# Changes to a nanobody against the UPF0102 protein F6R98_01345

The binder covers a surface of strands and adjoining loops on the UPF0102 protein F6R98_01345 from Gammaproteobacteria, where hydrophobic side chains lie beside charged ones. It is a 123-residue nanobody, numbered sequentially along its chain rather than by an antibody scheme. All structures and binding effects reported here are computed; none come from measurements.

Target sequence: MKGGAARRDNAHLVSGRQAEDCALTFLEKNGLRLLDRNFLCRGGEIDLIMLDGVQLVFVEVRFRSSSRFGGAAESVDGRKQARIARAASWYMSSRRLDCPARFDVVAVSPGNEELKVDWIPDAFHGGES

Starting binder: QVQLQESGGGLVQAGGSLRVSCAASGRPVSDFAMAWFRQAPGKEREFLAAMRWSGSTVYGDSVRGRFTISRDYAKNSVDLQLDGLRPEDTAVYYCAAGIGGEPNWDTRLVAYWGQGTQVTVSS

A model of the two together, with the target as the first chain:
């Protein structure tokens, strides 16, 4: 069945999809439940939309292919934050959701034997400008 | 942790009324969107009514005008007044707490379910 090595899972060739899947698995192990992924709307997109108890969680997954760990988790700039917040607002309004929400960042980076996950709950606040 | 306890079910004559209640423990009912569902044997779970986090209400088409959802902050409960009951209203009535949403209450939007209370309407 799987006679050859999986070249796409090579330690130095990690795709954005692999990073997103890794983040999802990590968050599910931490008790969050997936509601939606790769949500797109006019003006924004959200990688993962999850539920933590009764709190809606909008997740930005970041991947760094370099050895510079930590920086990816802190590098979601204000323009990207605004786009995520806009998509989140659209997601909630179109579904008539008025529950609490937060924005998390999950940074995925190369590790020694497997991907390293750095989860930053409540990493930024949604807001205009 | 939140626990939901339904009460008020029972046997009632067609045309009668019942009030089912869902008491929450652990957190105030105002922390959730709250909803009532029912499930008859062999049928899918049916949405009946919801009270959103904001306090606004939504009703399913089959019960509009007959059922009324309300909150009782003193008892920390969400109640459903069942009026004009018919034999086809016979079901287990379930309380749910979650993040809500317009009629798209799929199971992933519910964080907590109650155990259910039986309502039986005799002809």
């Amino acid at each position: 069945m799987k006679g050859g090595a999986a070249r796409r899972d090579n330690a130095h060739l990690v795709s954005g999809r692999q990073a997103e899947d890794c983040a999802l698995t990590f968050l599910e192990k931490n008790g969050l439940r997936l509601l939606d992924r790769n949500f797109l709307c006019r003006g924004g997109e959200i990688d993962l939309i999850m539920l933590d108890g009764v709190q809606l969680v909008f997740v930005e997954v970041r991947f760094r292919s370099s050895s510079r760990f930590g920086g990816a988790a802190e590098s979601v700039d204000g323009r990207k934050q605004a786009r995520i917040a806009r998509a989140a607002s659209w997601y909630m309004s179109s579904r008539r959701l008025d529950c609490p929400a937060r924005f998390d960042v999950v940074a995925v980076s190369p590790g020694n034997e497997e991907l390293k996950v750095d989860w930053i709950p409540d990493a930024f606040h949604g807001g205009e400008s | 942790q939140v626990q939901l306890q339904e009460s008020g079910g029972g046997l009632v004559q067609a045309g009668g009324s019942l009030r089912v209640s869902c008491a929450a423990s652990g957190r105030p009912v105002s922390d959730f969107a709250m909803a009532w569902f029912r499930q008859a044997p062999g049928k899918e779970r049916e949405f009946l009514a919801a009270m959103r986090w904001s306090g606004s209400t939504v009703y399913g088409d089959s019960v509009r005008g007959r059922f009324t959802i309300s909150r009782d902050y003193a008892k920390n409960s969400v109640d459903l007044q069942l009026d004009g009951l018919r034999p086809e209203d016979t079901a287990v009535y379930y309380c749910a707490a979650g993040i809500g949403g317009e009629p798209n209450w799929d199971t992933r939007l519910v964080a907590y379910w109650g155990q259910g209370t039986q309502v039986t309407v005799s002809s």

Initially, the binder's CDR1 meets target V54, and CDR2 lies against target D98 and P100. CDR3 spans target R33, L35, L51, V54 and the loop around R96. Each variant is made from, and compared with, the best design so far, called the template.

## 1. S54D + A111G

Modelling S54D + A111G suggests better binding to the target. Binder S54 hydrogen-bonds to target D98, whereas D54 has no persistent contact. Position 111 stays marginal, though binder Y112 gains contact with target G53. Binder E102 also loses a backbone hydrogen bond to target R95, so the contacts do not explain the gain. This variant becomes the template.

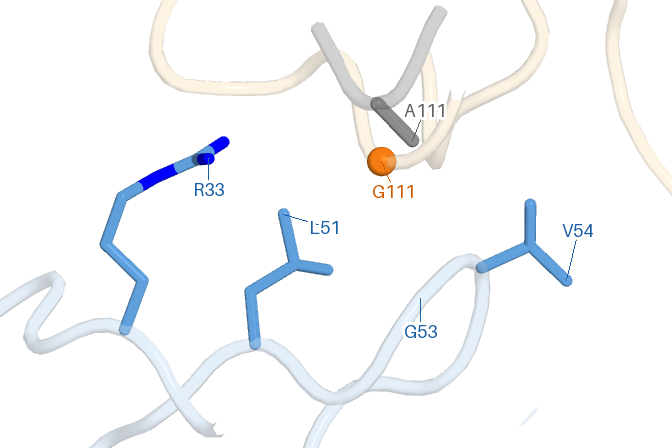
A111G near target R33, L51, G53 and V54, with the old side chain gray, the new one orange and target residues blue. In every panel, a dashed line is a polar contact in that particular model; a bond that most other predictions lack is treated as absent in the text.

## 2. F32Y + I99L

If the binder takes on F32Y + I99L, its engagement with the target will likely be severely impaired. In the template, F32 of CDR1 rests on target V54, and I99 of CDR3 nestles among target L51, V54, Q55, L97 and C99. The variant cannot be placed reliably, leaving open whether the added hydroxyl or the altered branching is responsible. The template stays.

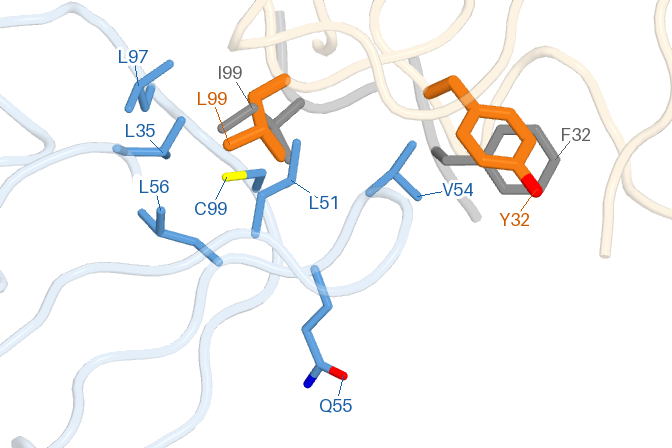
F32Y and I99L beside target L51, V54, L97 and C99.

## 3. R27Y + F32W

For binding, the R27Y + F32W variant is predicted to be impaired. Binder R27 grazes target V54, while Y27 makes no lasting contact. W32 covers that valine as F32 does, so the larger ring finds no new partner. Neither change is kept.

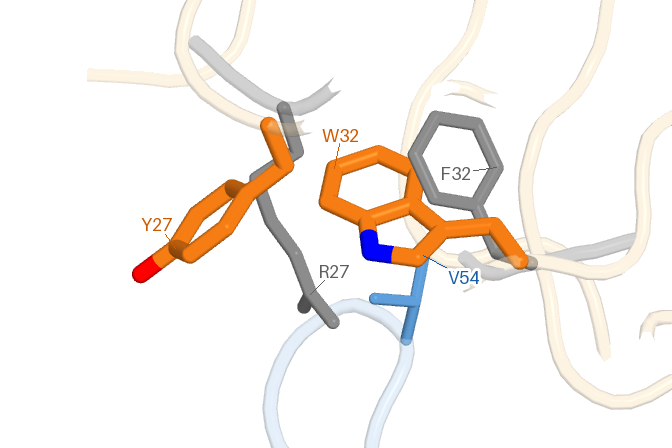
R27Y and F32W near target V54.

## 4. F32N + Y112F

In the prediction, F32N + Y112F binds about as strongly as the template. The small, polar N32 gives up most of the contact with target V54, while F112 in CDR3 lies against target G53 and V54 just as the tyrosine does. This suggests that the ring at 112 matters more than its hydroxyl. The template is retained.

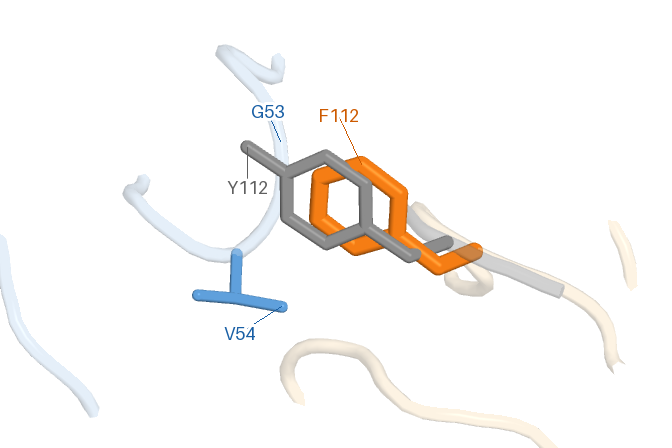
Y112F beside target G53 and V54.

## 5. D31L + G111A

The computed verdict on D31L + G111A is destabilizing for binding. In the template, D31 only brushes target P100, and G111 brushes target L51 and G53. The variant has no dependable pose, so its contacts offer no explanation. Both changes are dropped.

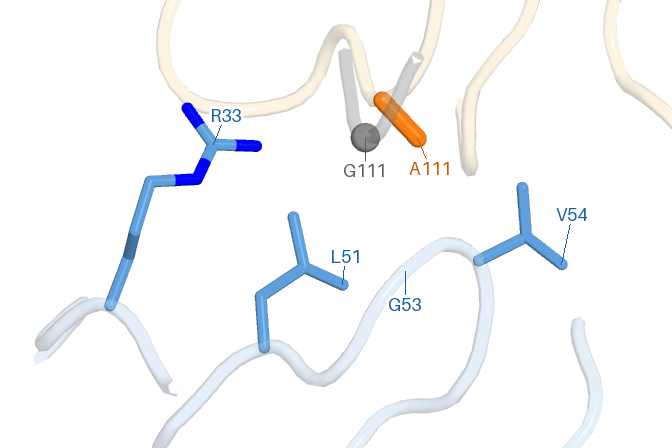
G111A near target R33, L51, G53 and V54.

## 6. D31S + P103E

Modelling D31S + P103E suggests stronger binding. S31 remains at the fringe of target P100, and neither residue at 103 holds a steady contact. Elsewhere, binder E102 gains a backbone hydrogen bond to target R96, and binder I99 exchanges target L97 for L56. Removing the proline may let CDR3 settle differently, though its effect is not isolated. This variant becomes the template.

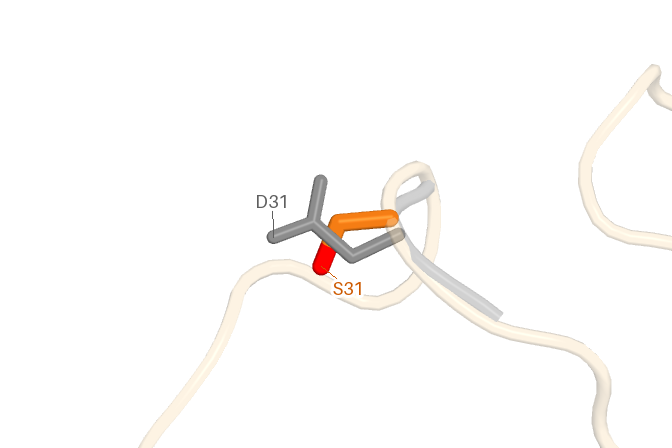
D31S, with no target residue close enough to be drawn.

## 7. R52N + E102Y + L109A

With R52N + E102Y + L109A, engagement will likely be much weaker. N52, like R52, is only marginally in contact with target D98. Y102 still leans on target R96 but lacks the glutamate's salt bridge and backbone hydrogen bond. The short A109 loses the leucine's hydrophobic contact with target L35, and binder R108 loses its hydrogen bond to that residue's backbone. Losses at both sites probably add up, and the template stays.

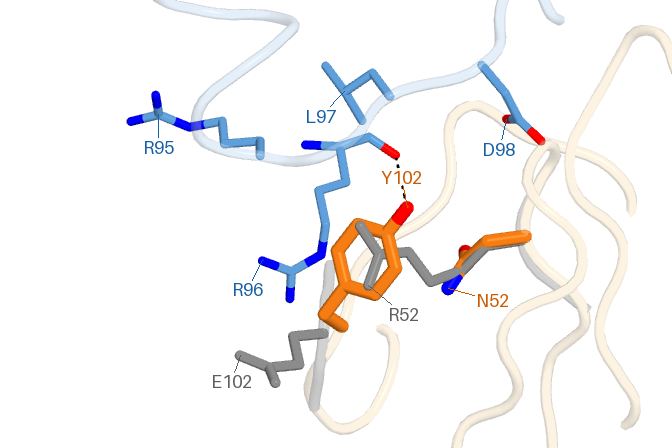
R52N and E102Y near target R96 and D98, with the old binder laid onto the new pose.

## 8. R52T + E102L

The R52T + E102L variant is predicted to have improved binding. T52 hydrogen-bonds to target D98, which the long arginine only skims, and binder D54 gains a backbone hydrogen bond to the same aspartate. L102 gives up the salt bridge to target R96 but keeps the backbone hydrogen bond and side-chain packing, so a charge at 102 appears dispensable. Both changes enter the template.

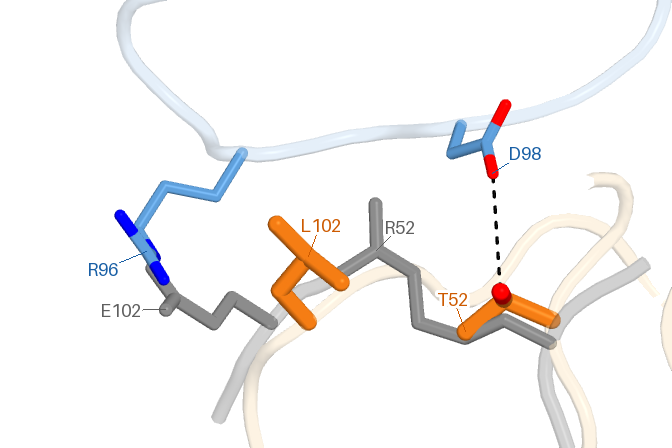
R52T and E102L beside target R96 and D98.

## 9. L102Q + R108W

The L102Q + R108W variant is expected to bind far less strongly than the template. Both CDR3 positions make backbone hydrogen bonds in the template, L102 to target R96 and R108 to target R33. No reliable pose emerges with the polar glutamine and bulky tryptophan, so the loss cannot be assigned to either. Neither is kept.

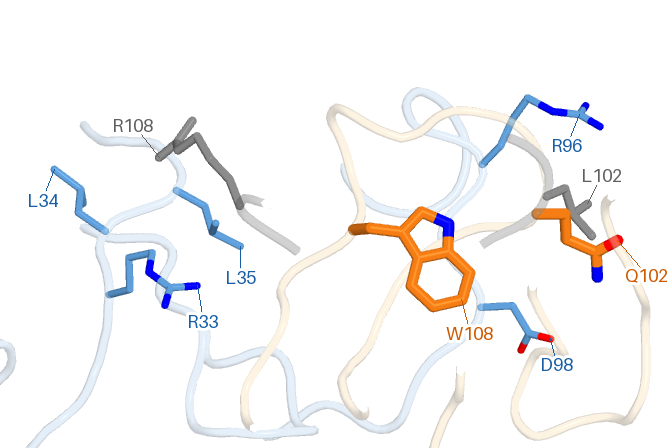
L102Q and R108W near target R33, L35 and R96, with the variant laid onto the earlier design's pose.

## 10. I99A + E103P

The I99A + E103P pair is computed to destabilize binding. Binder I99 reaches target L51, V54, Q55, L56 and C99, but alanine reaches only C99. In the current template E103 forms a salt bridge with target R96, which proline cannot make, and binder L102 also loses its backbone bond to R96. Both hydrophobic and polar anchoring thus seem to suffer. The template is unchanged.

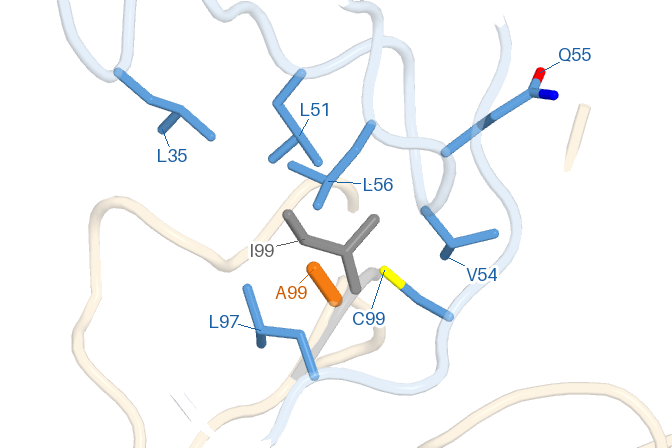
I99A among target L51, V54, Q55, L56 and C99.

## 11. I99L + L102E

Modelling I99L + L102E suggests much poorer binding. L99 touches the same target residues as isoleucine. E102 forms a salt bridge with target R96 but loses the leucine's packing and backbone hydrogen bond. Since earlier templates carry E102, and both variants containing I99L fare much worse, isoleucine's shape may also matter, though the contacts do not show how. The template stays.

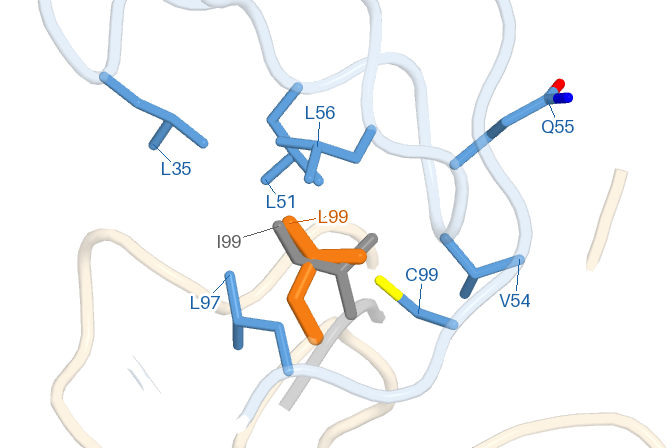
I99L among target L51, V54, Q55, L56 and C99.

## 12. G100Y + L102F

If the binder takes on G100Y + L102F, its engagement will likely be impaired. F102 preserves the leucine's contacts with target R96, while Y100, despite its size, only skims target R96, L97 and D98. Binder I99 loses target V54 and Q55, and binder D54 loses its bond to target D98, hinting that the added bulk shifts the loops. Neither change is carried forward.

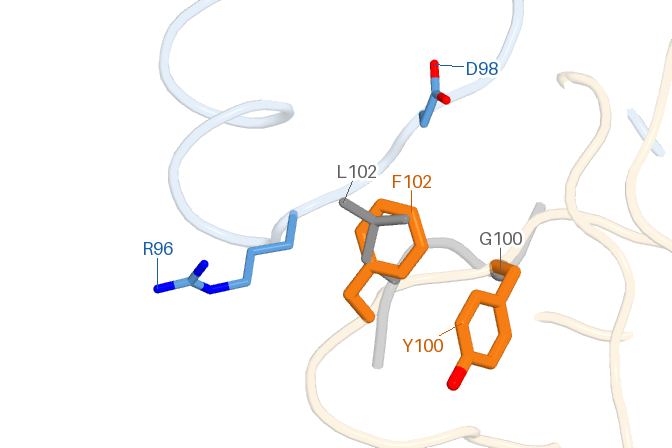
G100Y and L102F near target R96 and D98.

## 13. D54R + G101S + L109Y

Binding of the D54R + G101S + L109Y variant is predicted to improve. Binder D54 places a negative charge beside target D98; R54 instead forms a salt bridge with it and hydrogen-bonds to the backbone of target S129. Y109 rests on target L97, where the leucine only grazes target L51, and S101 stays peripheral. Binder W53 and G100 also gain hydrogen bonds to D98. Charge complementarity is a plausible contributor, but no change is isolated. All three enter the template.

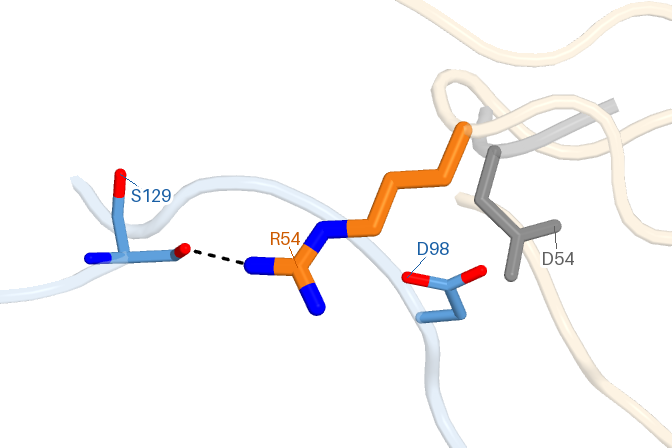
D54R beside target D98 and S129.

## 14. R54F + G98Y

The R54F + G98Y variant is expected to bind much less strongly than the template. F54 lies against target D98 but supplies neither the salt bridge nor the hydrogen bond to target S129, and binder T52 loses its hold on D98. Binder Y98, like the glycine, hardly meets target V54. A nonpolar ring is probably a poor substitute for polar partners around the carboxylate. The template stays.

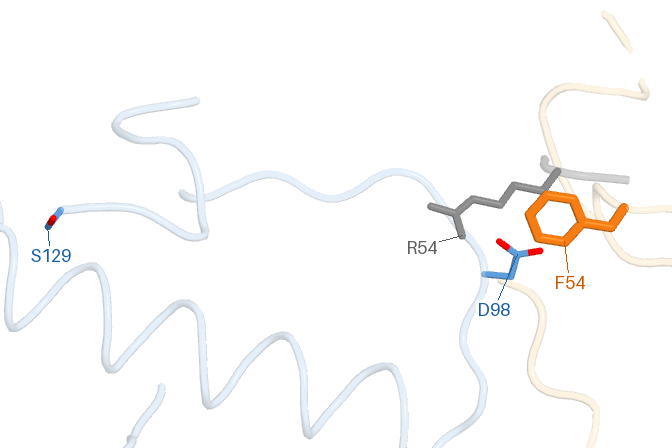
R54F beside target D98 and S129.

## 15. Y109D + V110P + G111Q

The computed verdict on Y109D + V110P + G111Q is strongly destabilizing. In the template, Y109 covers target L97, the V110 backbone bonds to target R33, and G111 sits close to target L51 and G53. The variant's pose is uncertain, but adding charge, backbone rigidity and bulk to this stretch of CDR3 could each disturb the fit. None is kept.

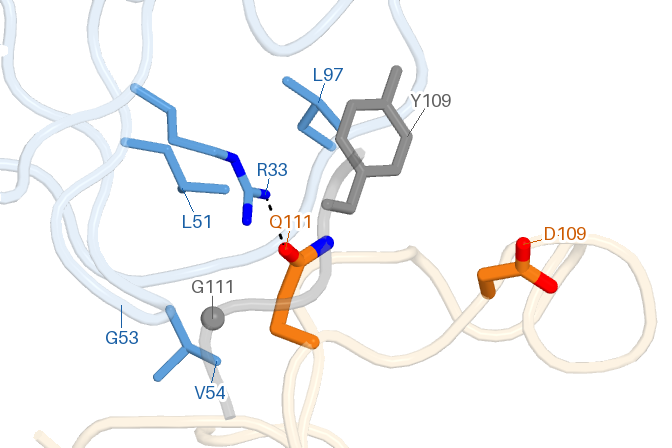
Y109D and G111Q near target R33, L51, G53 and L97.

## 16. G100S + V110G

Modelling G100S + V110G suggests far weaker binding. The backbone hydrogen bonds from binder G100 to target D98 and from binder V110 to target R33 both disappear, and binder L102 no longer rests on target R96. Adding or removing a glycine alters backbone preferences, which may explain why main-chain bonds are lost. The template is retained.

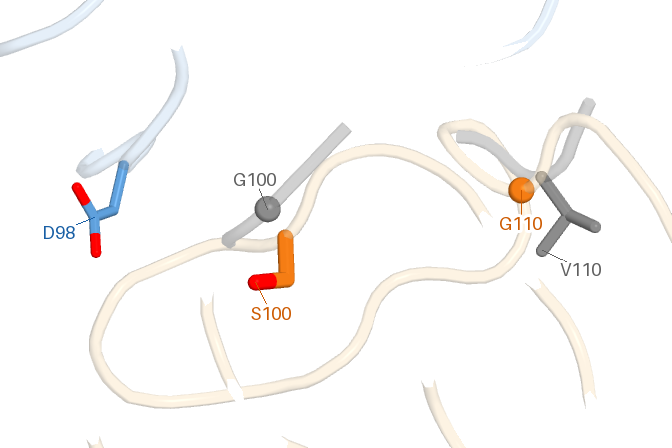
G100S and V110G, with target D98.

## 17. F32W + I99A

With F32W + I99A, engagement will likely be greatly impaired. W32 again keeps the contact with target V54. A99 retains only target C99, losing L51, Q55 and L56. As in variant 10, alanine seems too small for this largely hydrophobic site, although F32W also appears in another weakened variant. Both changes are dropped.

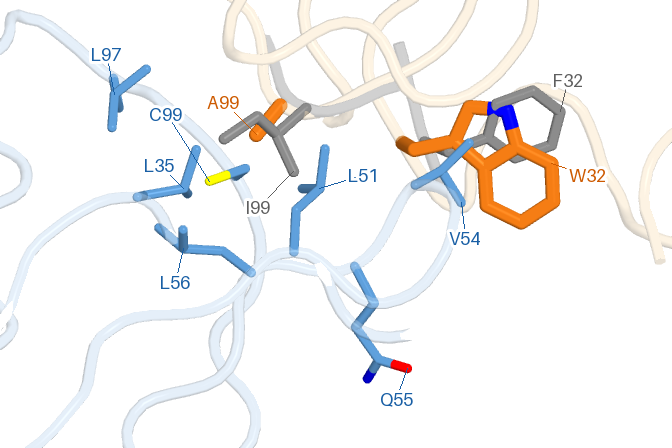
F32W and I99A, with target L51, V54, Q55, L56 and C99.

## 18. G98P + Y109L

For binding, the G98P + Y109L variant is predicted to be much worse. L109 keeps the tyrosine's contact with target L97 and adds L35, while P98 loses the glycine's faint contact with target G53 and V54. Binder T52 releases target D98, and binder I99 releases target Q55, despite gaining V54 and a backbone bond to D98. Proline may distort the start of CDR3, but it is not tested alone. The template stays.

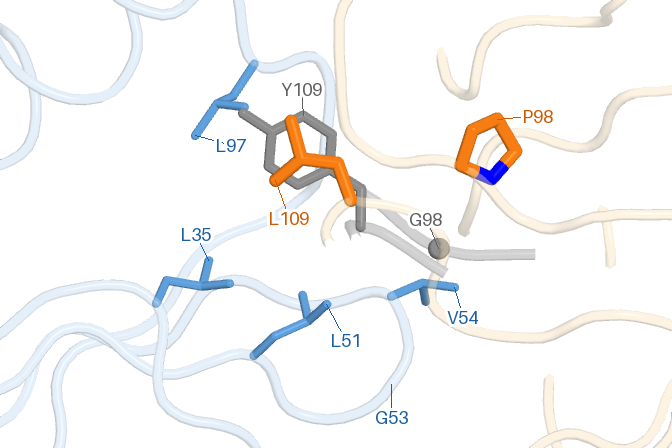
G98P and Y109L near target L35, G53, V54 and L97.

## Final design

The best design is variant 13, predicted to bind far better than the start, with a confidently modelled interface. It carries D31S + R52T + S54R + G101S + E102L + P103E + L109Y + A111G.

Final binder: QVQLQESGGGLVQAGGSLRVSCAASGRPVSSFAMAWFRQAPGKEREFLAAMTWRGSTVYGDSVRGRFTISRDYAKNSVDLQLDGLRPEDTAVYYCAAGIGSLENWDTRYVGYWGQGTQVTVSS

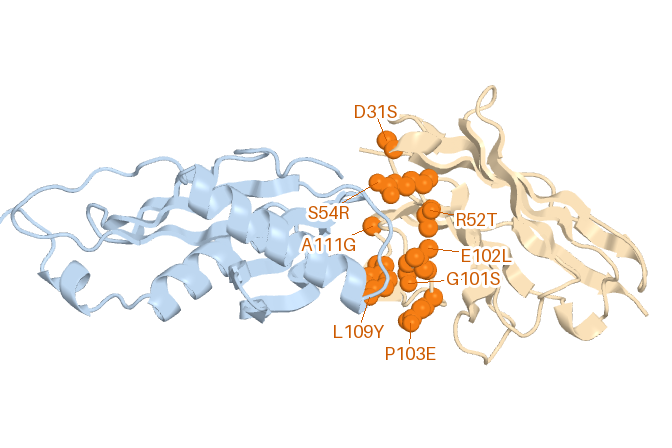
The whole final complex, with the target pale blue, the binder pale orange and side chains that differ from the start as orange spheres.

## What the target wants from a binder

The predictions favor surrounding target D98 with polar partners: a short hydroxyl side chain at binder 52, tryptophan at 53, arginine at 54 and the backbone of G100. At target R96, they favor leucine at binder 102 for packing and backbone bonding, with glutamate at 103 supplying the salt bridge.

On the hydrophobic surface, they favor isoleucine at binder 99 against target L51, L56 and C99, a large side chain such as tyrosine at 109 over target L97, and an aromatic ring at 112 against target G53 and V54. The backbones of binder R108 and V110 hold target R33.

Changes to avoid, judging from the predictions, include alanine or leucine at binder 99, phenylalanine at 54, larger rings at 32, replacement of V110, and side chains on glycines 98, 100 and 111. Every variant combines several changes, so these preferences for individual positions remain inferences.